# What Does FliT Want from a Nanobody? Questions and Answers

The target is the flagellar protein FliT from *Idiomarina baltica*, and the binder is a nanobody; residues are numbered sequentially along each chain, not by an antibody scheme.

Target sequence: MKEALKQLQTLTQHFEQTVAAEDYAAAELALLQLEKHFTQLPDGWQNDDAIKTELLRVQETLTTYRQALQQAKDTAKDDISRLGKSKKGVKAYTK

Starting binder, the first "current lead": QVQLVESGGGLVQAGGSLRLSCAASGRSLSDFAMGWFRQAPGKEREFVAVVSYDGGRTDYAHSVKGRFTISRDNAKNTVYLQMNSLKPEDTAVYYCAVLLDFSAVRQALYWGQGTQVTVSS

In silico complex, binder last:
Amino acid sequence: MKEALKQLQTLTQHFEQTVAAEDYAAAELALLQLEKHFTQLPDGWQNDDAIKTELLRVQETLTTYRQALQQAKDTAKDDISRLGKSKKGVKAYTK
Amino acid sequence: QVQLVESGGGLVQAGGSLRLSCAASGRSLSDFAMGWFRQAPGKEREFVAVVSYDGGRTDYAHSVKGRFTISRDNAKNTVYLQMNSLKPEDTAVYYCAVLLDFSAVRQALYWGQGTQVTVSS
Repeated sequence: MKEALKQLQTLTQHFEQTVAAEDYAAAELALLQLEKHFTQLPDGWQNDDAIKTELLRVQETLTTYRQALQQAKDTAKDDISRLGKSKKGVKAYTK
Repeated sequence: QVQLVESGGGLVQAGGSLRLSCAASGRSLSDFAMGWFRQAPGKEREFVAVVSYDGGRTDYAHSVKGRFTISRDNAKNTVYLQMNSLKPEDTAVYYCAVLLDFSAVRQALYWGQGTQVTVSS
């Protein structure tokens, strides 16, 4: 239990850092590592308040990550729209 | 502290329908996947259905697919299970569960108290 908590804390901190850095490729990999570790938690983890607290931190960071991804998607759509309007007026370089 | 309270269970004839509700208190569940599990007498608790945090993805146990529909209303902090074409084999205590929405393993963080569903032939 104690080693599982320490590894969970390390993986959670890493995930938080990748999300804060807006490194979405690294964040996706960090999330996959968290998923793998979660499947390997020792029996009885649901009775461990410290583990549950860390898992709630992961969930909060996931919410931030989802919001950041949606923002990035919206920005990309806006950029494509502006480029499309420029293309209509000037015959831009996009195919 | 999260508390989950299931309701809507009862006795119903085979072929009938029931709608289960799971109301959460103590914390908003809008960030979590939610699931339904069931336990028949003398059997282990089994997965029934799961819905993602935003309602956009669902999955079902093979035995209920096409008959049961899971849904959620995040504004009401509530999860539902619509059960149609009920069979005696569906008789069980049904449990609502909070699931972590970053894992493919359907392990619950919190469980409800359960609601009995009995389907008579």

The structures are computed models, and every effect on binding described here comes from a computed interface score, not an experiment.

## 1. Tyr53→Leu

Q: Tyr53 sits in the binder's CDR2 and packs against the target's Arg66. Is Tyr53→Leu something I'd regret ordering, binding-wise?

A: Not really; predicted binding is about the same, and the current lead stays as it is. Leu53 only grazes the target's Thr63. Since little is lost with the ring, the tyrosine's contact with Arg66 probably contributes little in this design.

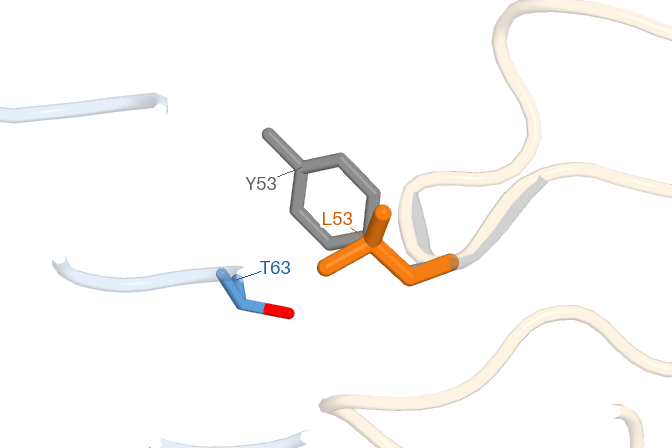
Close-up of Tyr53→Leu near the target's Thr63, with the old side chain in gray, the new one in orange, target residues in blue, and the old binder laid onto the new pose. Dashes in these pictures mark polar contacts in a single prediction; the description keeps to bonds found in a majority of the models.

## 2. Arg27→Lys

Q: Arg27, in CDR1, packs on the target's Leu56. If you tried Arg27→Lys in the binder, what outcome for binding would you anticipate?

A: A decline, by prediction, so the substitution is not kept. The model finds no placement of Lys27 reliable enough to read contacts from. Lysine keeps the positive charge but not arginine's broad, flat head group, which suggests that charge alone is not enough here.

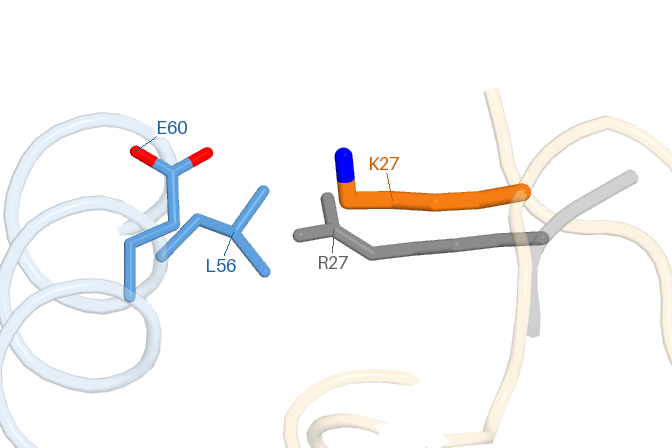
Close-up of Arg27→Lys, with the target's Leu56 and Glu60 drawn.

## 3. Tyr53→Arg

Q: Back to Tyr53 in CDR2, which still packs on the target's Arg66. If the Tyr53→Arg variant were made, would it lose grip on the target?

A: Yes, its grip is predicted to loosen, and the current lead stands. The modelled pose is too uncertain to assign contacts to Arg53. A likely reason is that a charged side chain, which prefers water, replaces an aromatic ring that can pack.

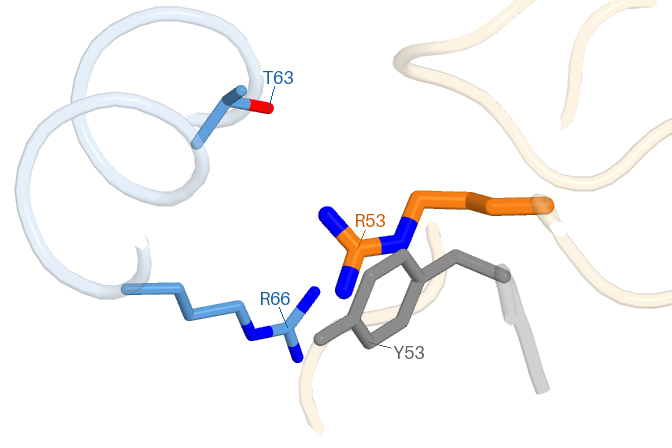
Close-up of Tyr53→Arg, with the target's Thr63 and Arg66 drawn.

## 4. Asp101→Ser

Q: Asp101, in CDR3, packs on the target's Arg66 and forms a salt bridge with it, while its backbone hydrogen-bonds to the target's Gln59 and Arg66. How does Asp101→Ser alter the way the binder recognises the target?

A: Recognition worsens in the prediction, and Asp101 is retained. No dependable pose emerges for the mutant. Serine carries no charge, so it cannot replace the salt bridge to Arg66, and that loss probably matters.

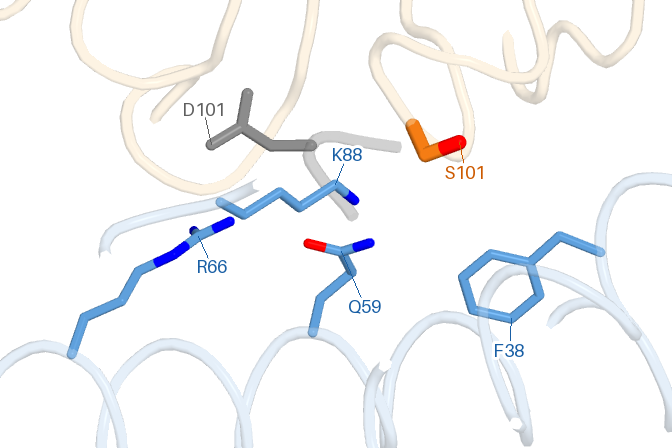
Close-up of Asp101→Ser, with the target's Phe38, Gln59, Arg66 and Lys88 drawn.

## 5. Gln107→Lys

Q: Gln107, also in CDR3, packs on the target's Phe38. Verdict on Gln107→Lys?

A: Neutral: predicted binding hardly moves, and the current lead keeps Gln107. Lys107 packs on the target's Phe38 and Trp45, and its side chain hydrogen-bonds to the backbone of Phe38 and Thr39. Elsewhere, the backbone of the binder's Leu109 gains a hydrogen bond to the target's Lys52. The contacts do not explain why these additions bring no benefit.

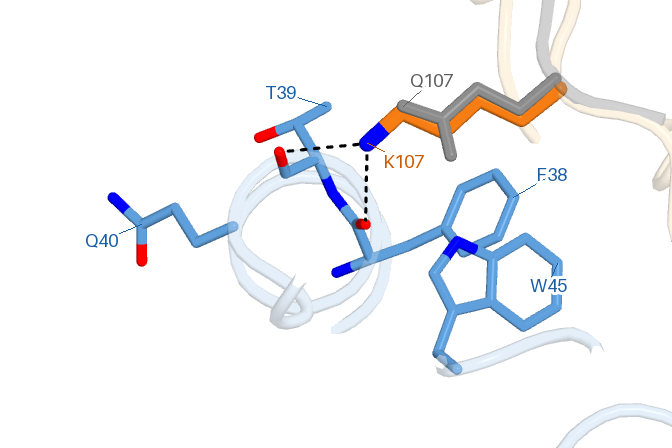
Close-up of Gln107→Lys, with the target's Phe38, Thr39, Gln40 and Trp45 drawn.

## 6. Phe32→Tyr

Q: Phe32, in CDR1, packs on the target's Leu56 and Gln59. Is Phe32→Tyr something I'd regret ordering, binding-wise?

A: No, it improves predicted binding, and this mutant becomes the current lead. Tyr32 keeps both contacts, adds packing on the target's Glu60 and hydrogen-bonds to it. The added hydroxyl plausibly helps by giving acidic Glu60 a polar partner while the ring stays. Nearby, the binder's Gln107 now also packs on the target's Trp45, and Leu109 trades its packing on Lys52 for a backbone hydrogen bond to it.

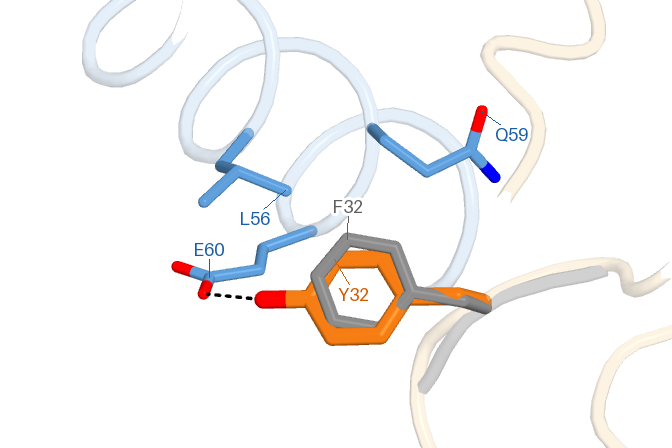
Close-up of Phe32→Tyr, with the target's Leu56, Gln59 and Glu60 drawn and the old binder laid onto the new pose.

## 7. Tyr53→Asp

Q: In the current lead, Tyr53 of CDR2 packs on the target's Thr63 and Gln67 and hydrogen-bonds to Gln67. If you tried Tyr53→Asp in the binder, what outcome for binding would you anticipate?

A: A large decline, by prediction, so Tyr53 stays. The mutant's pose is not trustworthy enough to describe new contacts. Aspartate is small and charged, so it probably cannot replace the ring's packing.

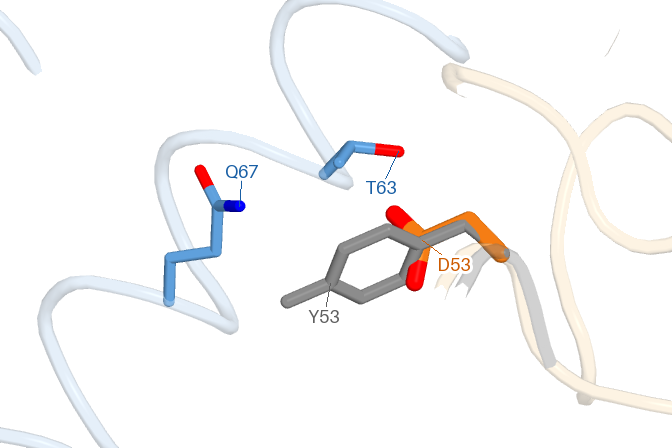
Close-up of Tyr53→Asp, with the target's Thr63 and Gln67 drawn and the variant laid onto the earlier design's pose.

## 8. Leu99→Asn

Q: Leu99 lies at the start of the binder's contacting CDR3 stretch and only brushes the target's Gln59. If the Leu99→Asn variant were made, would it lose grip on the target?

A: Yes, its grip is expected to loosen severely, and the current lead is unchanged. The model cannot place the mutant with confidence. So slight a contact does not explain so large a drop; perhaps the nonpolar leucine supports the loop itself, but that is only an inference.

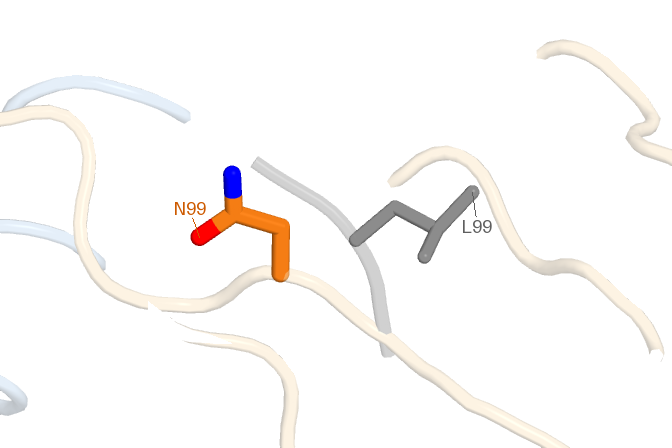
Close-up of Leu99→Asn, laid onto the earlier design's pose, with no target residue close enough to be drawn.

## 9. Arg106→Pro

Q: Arg106, in CDR3, has no lasting contact with the target. How does Arg106→Pro alter the way the binder recognises the target?

A: Recognition improves in the prediction, and the mutant becomes the current lead. Pro106 makes no lasting contact either. Around it, the binder's Asp101 now packs on the target's Tyr93 and Leu109 packs on Lys52, while Gln107 lets go of Trp45 and Leu109 gives up its backbone hydrogen bond to Lys52. Proline restricts the backbone, so a steadier loop is one possible reason.

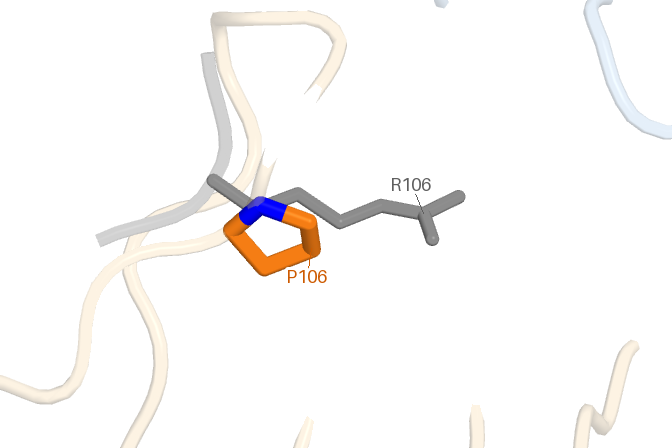
Close-up of Arg106→Pro, with no target residue close enough to be drawn.

## 10. Tyr32→Lys

Q: Tyr32, in CDR1, packs on the target's Leu56, Gln59 and Glu60 and hydrogen-bonds to Glu60. Verdict on Tyr32→Lys?

A: Detrimental, and strongly so in the prediction; the current lead keeps Tyr32. Lys32 forms a salt bridge with Glu60 but packs only on Leu56, and the binder's Asp101 loses its packing on the target's Tyr93. The new charge pair apparently does not repay the loss of the aromatic ring.

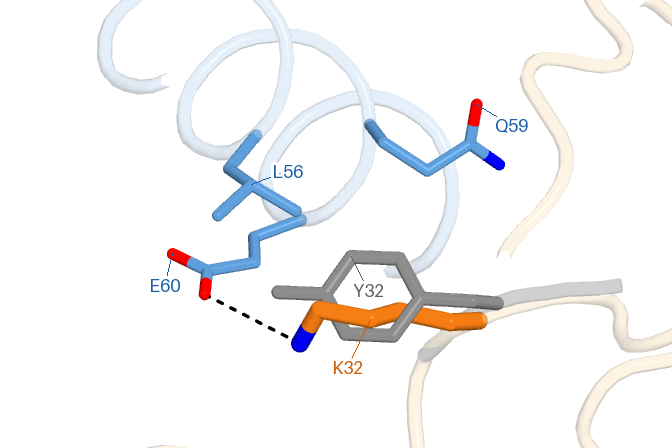
Close-up of Tyr32→Lys, with the target's Leu56, Gln59 and Glu60 drawn.

## 11. Ser103→Asp

Q: Ser103, in CDR3, packs on the target's Phe38 in the starting design but has no steady contact in the current lead. Is Ser103→Asp something I'd regret ordering, binding-wise?

A: Probably; predicted binding gets far worse, and Ser103 remains. No reliable pose is available for the mutant, so the contacts do not explain the size of the drop. A negative charge may simply sit poorly in a loop that leans on nonpolar residues.

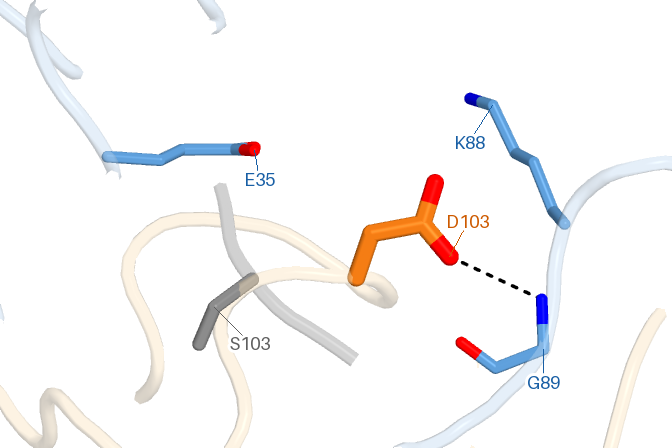
Close-up of Ser103→Asp, with the target's Glu35, Lys88 and Gly89 drawn.

## 12. Phe102→Tyr

Q: Phe102, in CDR3, packs on the target's Glu35, Phe38, Leu55, Val58 and Leu62. If you tried Phe102→Tyr in the binder, what outcome for binding would you anticipate?

A: A steep decline, by prediction, and the current lead holds. The modelled pose becomes too doubtful to list contacts. The likely trouble is the added hydroxyl, a polar group among mostly nonpolar neighbours.

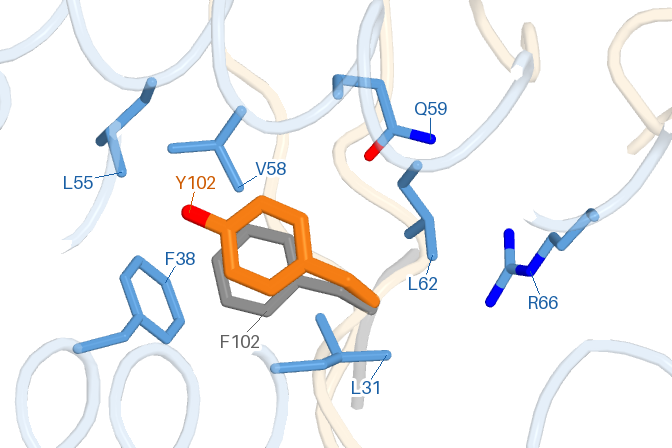
Close-up of Phe102→Tyr, laid onto the earlier design's pose, with the target's Leu31, Phe38, Leu55, Val58, Gln59, Leu62 and Arg66 drawn.

## 13. Arg27→Gly

Q: In the current lead, Arg27 of CDR1 packs on the target's Leu56 and forms a salt bridge with Glu60. If the Arg27→Gly variant were made, would it lose grip on the target?

A: Yes, its grip is predicted to loosen, so Arg27 stays. Gly27 has no steady contact with the target, and two other binder residues lose packing: Asp31 on Thr63 and Asp101 on Tyr93. Glycine has no side chain to supply either the packing or the charge, which probably accounts for the loss.

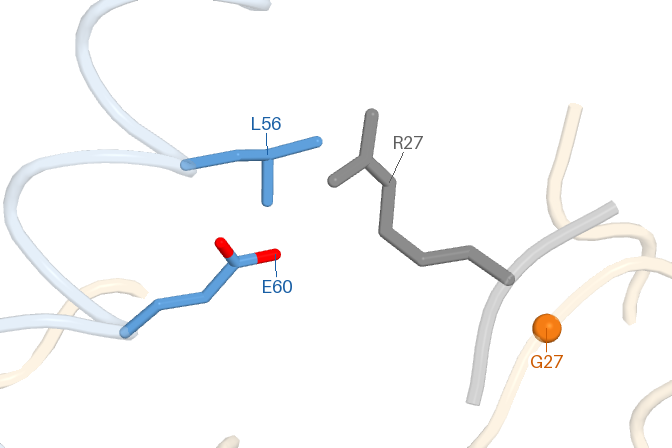
Close-up of Arg27→Gly, with the target's Leu56 and Glu60 drawn.

## 14. Tyr53→Glu

Q: Tyr53, in CDR2, packs on the target's Thr63 and Gln67. How does Tyr53→Glu alter the way the binder recognises the target?

A: Recognition worsens greatly in the prediction, and the substitution is dropped. Glu53 does form a salt bridge with the target's Arg66, but the binder's pose shifts and its Asp101 no longer packs on Tyr93. The charge pair seems not to make up for the lost aromatic packing.

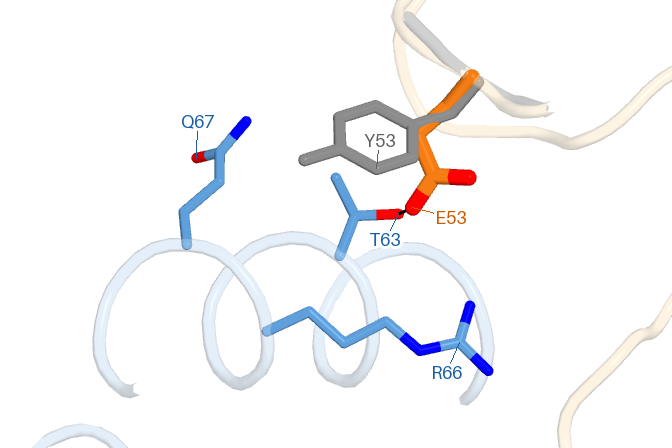
Close-up of Tyr53→Glu, with the target's Thr63, Arg66 and Gln67 drawn.

## 15. Gln107→Tyr

Q: Gln107, in CDR3, packs on the target's Phe38 in the current lead. Verdict on Gln107→Tyr?

A: Beneficial: predicted binding improves, and this mutant is the new current lead. Tyr107 packs on the target's Phe38, Trp45 and Tyr93, probably because an aromatic ring suits this aromatic cluster. The pose also shifts. The binder's Leu100 moves its packing from Phe38 to Gln59, Pro106 reaches Val90, and Asp101 leaves Tyr93.

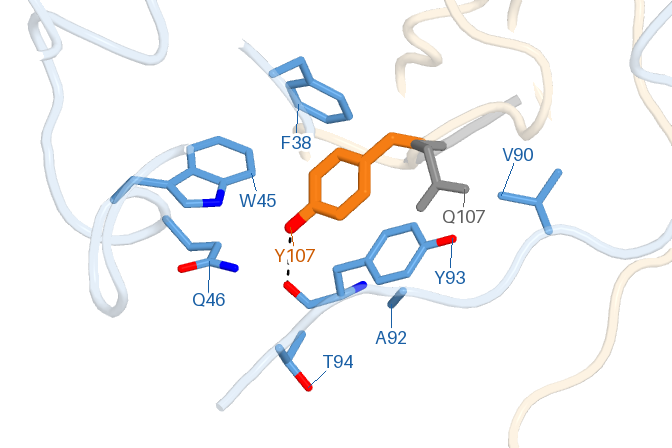
Close-up of Gln107→Tyr, with the target's Phe38, Trp45, Gln46, Val90, Ala92, Tyr93 and Thr94 drawn and the old binder laid onto the new pose.

## 16. Val105→Thr

Q: Val105, in CDR3, makes only marginal contact with the target's Tyr93. Is Val105→Thr something I'd regret ordering, binding-wise?

A: Not really; predicted binding is about the same, and the current lead keeps Val105. Thr105 touches the target's Gly89 just as lightly. The two side chains are similar in size and neither is much engaged, which fits the small effect.

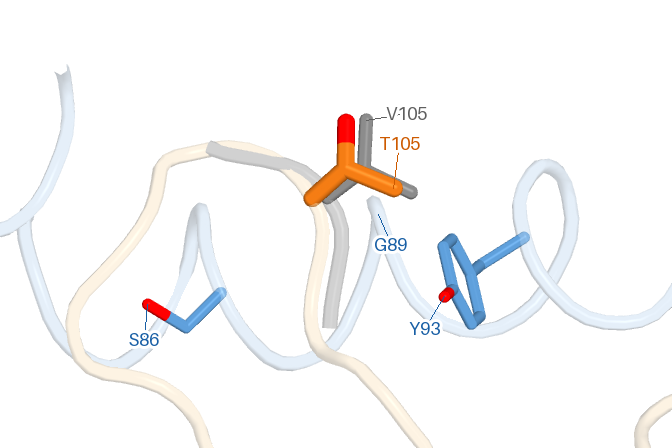
Close-up of Val105→Thr, with the target's Ser86, Gly89 and Tyr93 drawn.

## The overall best

The best design is the starting binder with Phe32→Tyr/Arg106→Pro/Gln107→Tyr. Its predicted binding is far better than the start's, though the modelled interface is only moderately confident.

Final binder: QVQLVESGGGLVQAGGSLRLSCAASGRSLSDYAMGWFRQAPGKEREFVAVVSYDGGRTDYAHSVKGRFTISRDNAKNTVYLQMNSLKPEDTAVYYCAVLLDFSAVPYALYWGQGTQVTVSS

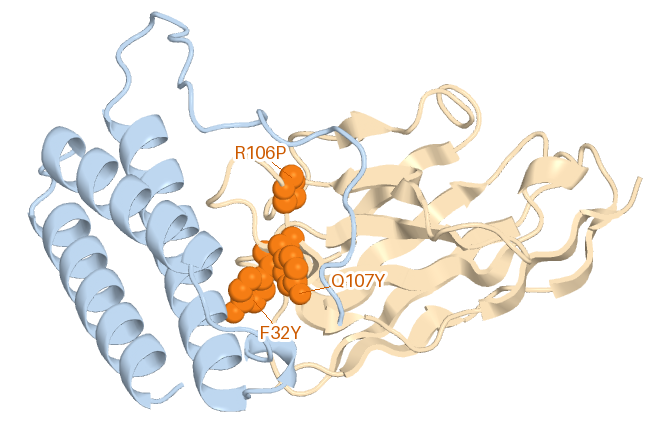
The whole final complex, with the target in pale blue, the binder in pale orange, and the side chains that differ from the start as orange spheres.

## What this target wants from a binder

The predictions favor a largely nonpolar CDR3 core with well-placed polar contacts around it. At binder position 102, keep phenylalanine against the target's Phe38, Leu55 and Val58; even one extra hydroxyl is predicted to be costly. At 107, tyrosine suits Phe38, Trp45 and Tyr93, whereas lysine gains nothing in an earlier design.

Around that core, position 32 favors an aromatic ring, best with a hydroxyl for Glu60. Position 27 favors arginine over lysine or glycine, and position 101 favors aspartate to pair with Arg66.

Position 53 accepts tyrosine, or leucine in the starting design, but every charged residue tried there does worse, even one that pairs with Arg66. Proline at 106 helps, though its contacts do not clearly show why. Position 105 tolerates valine or threonine. Asparagine at 99 and aspartate at 103 are best avoided, even though the residues they replace barely contact the target. A new salt bridge is therefore a poor trade here if it costs an aromatic ring.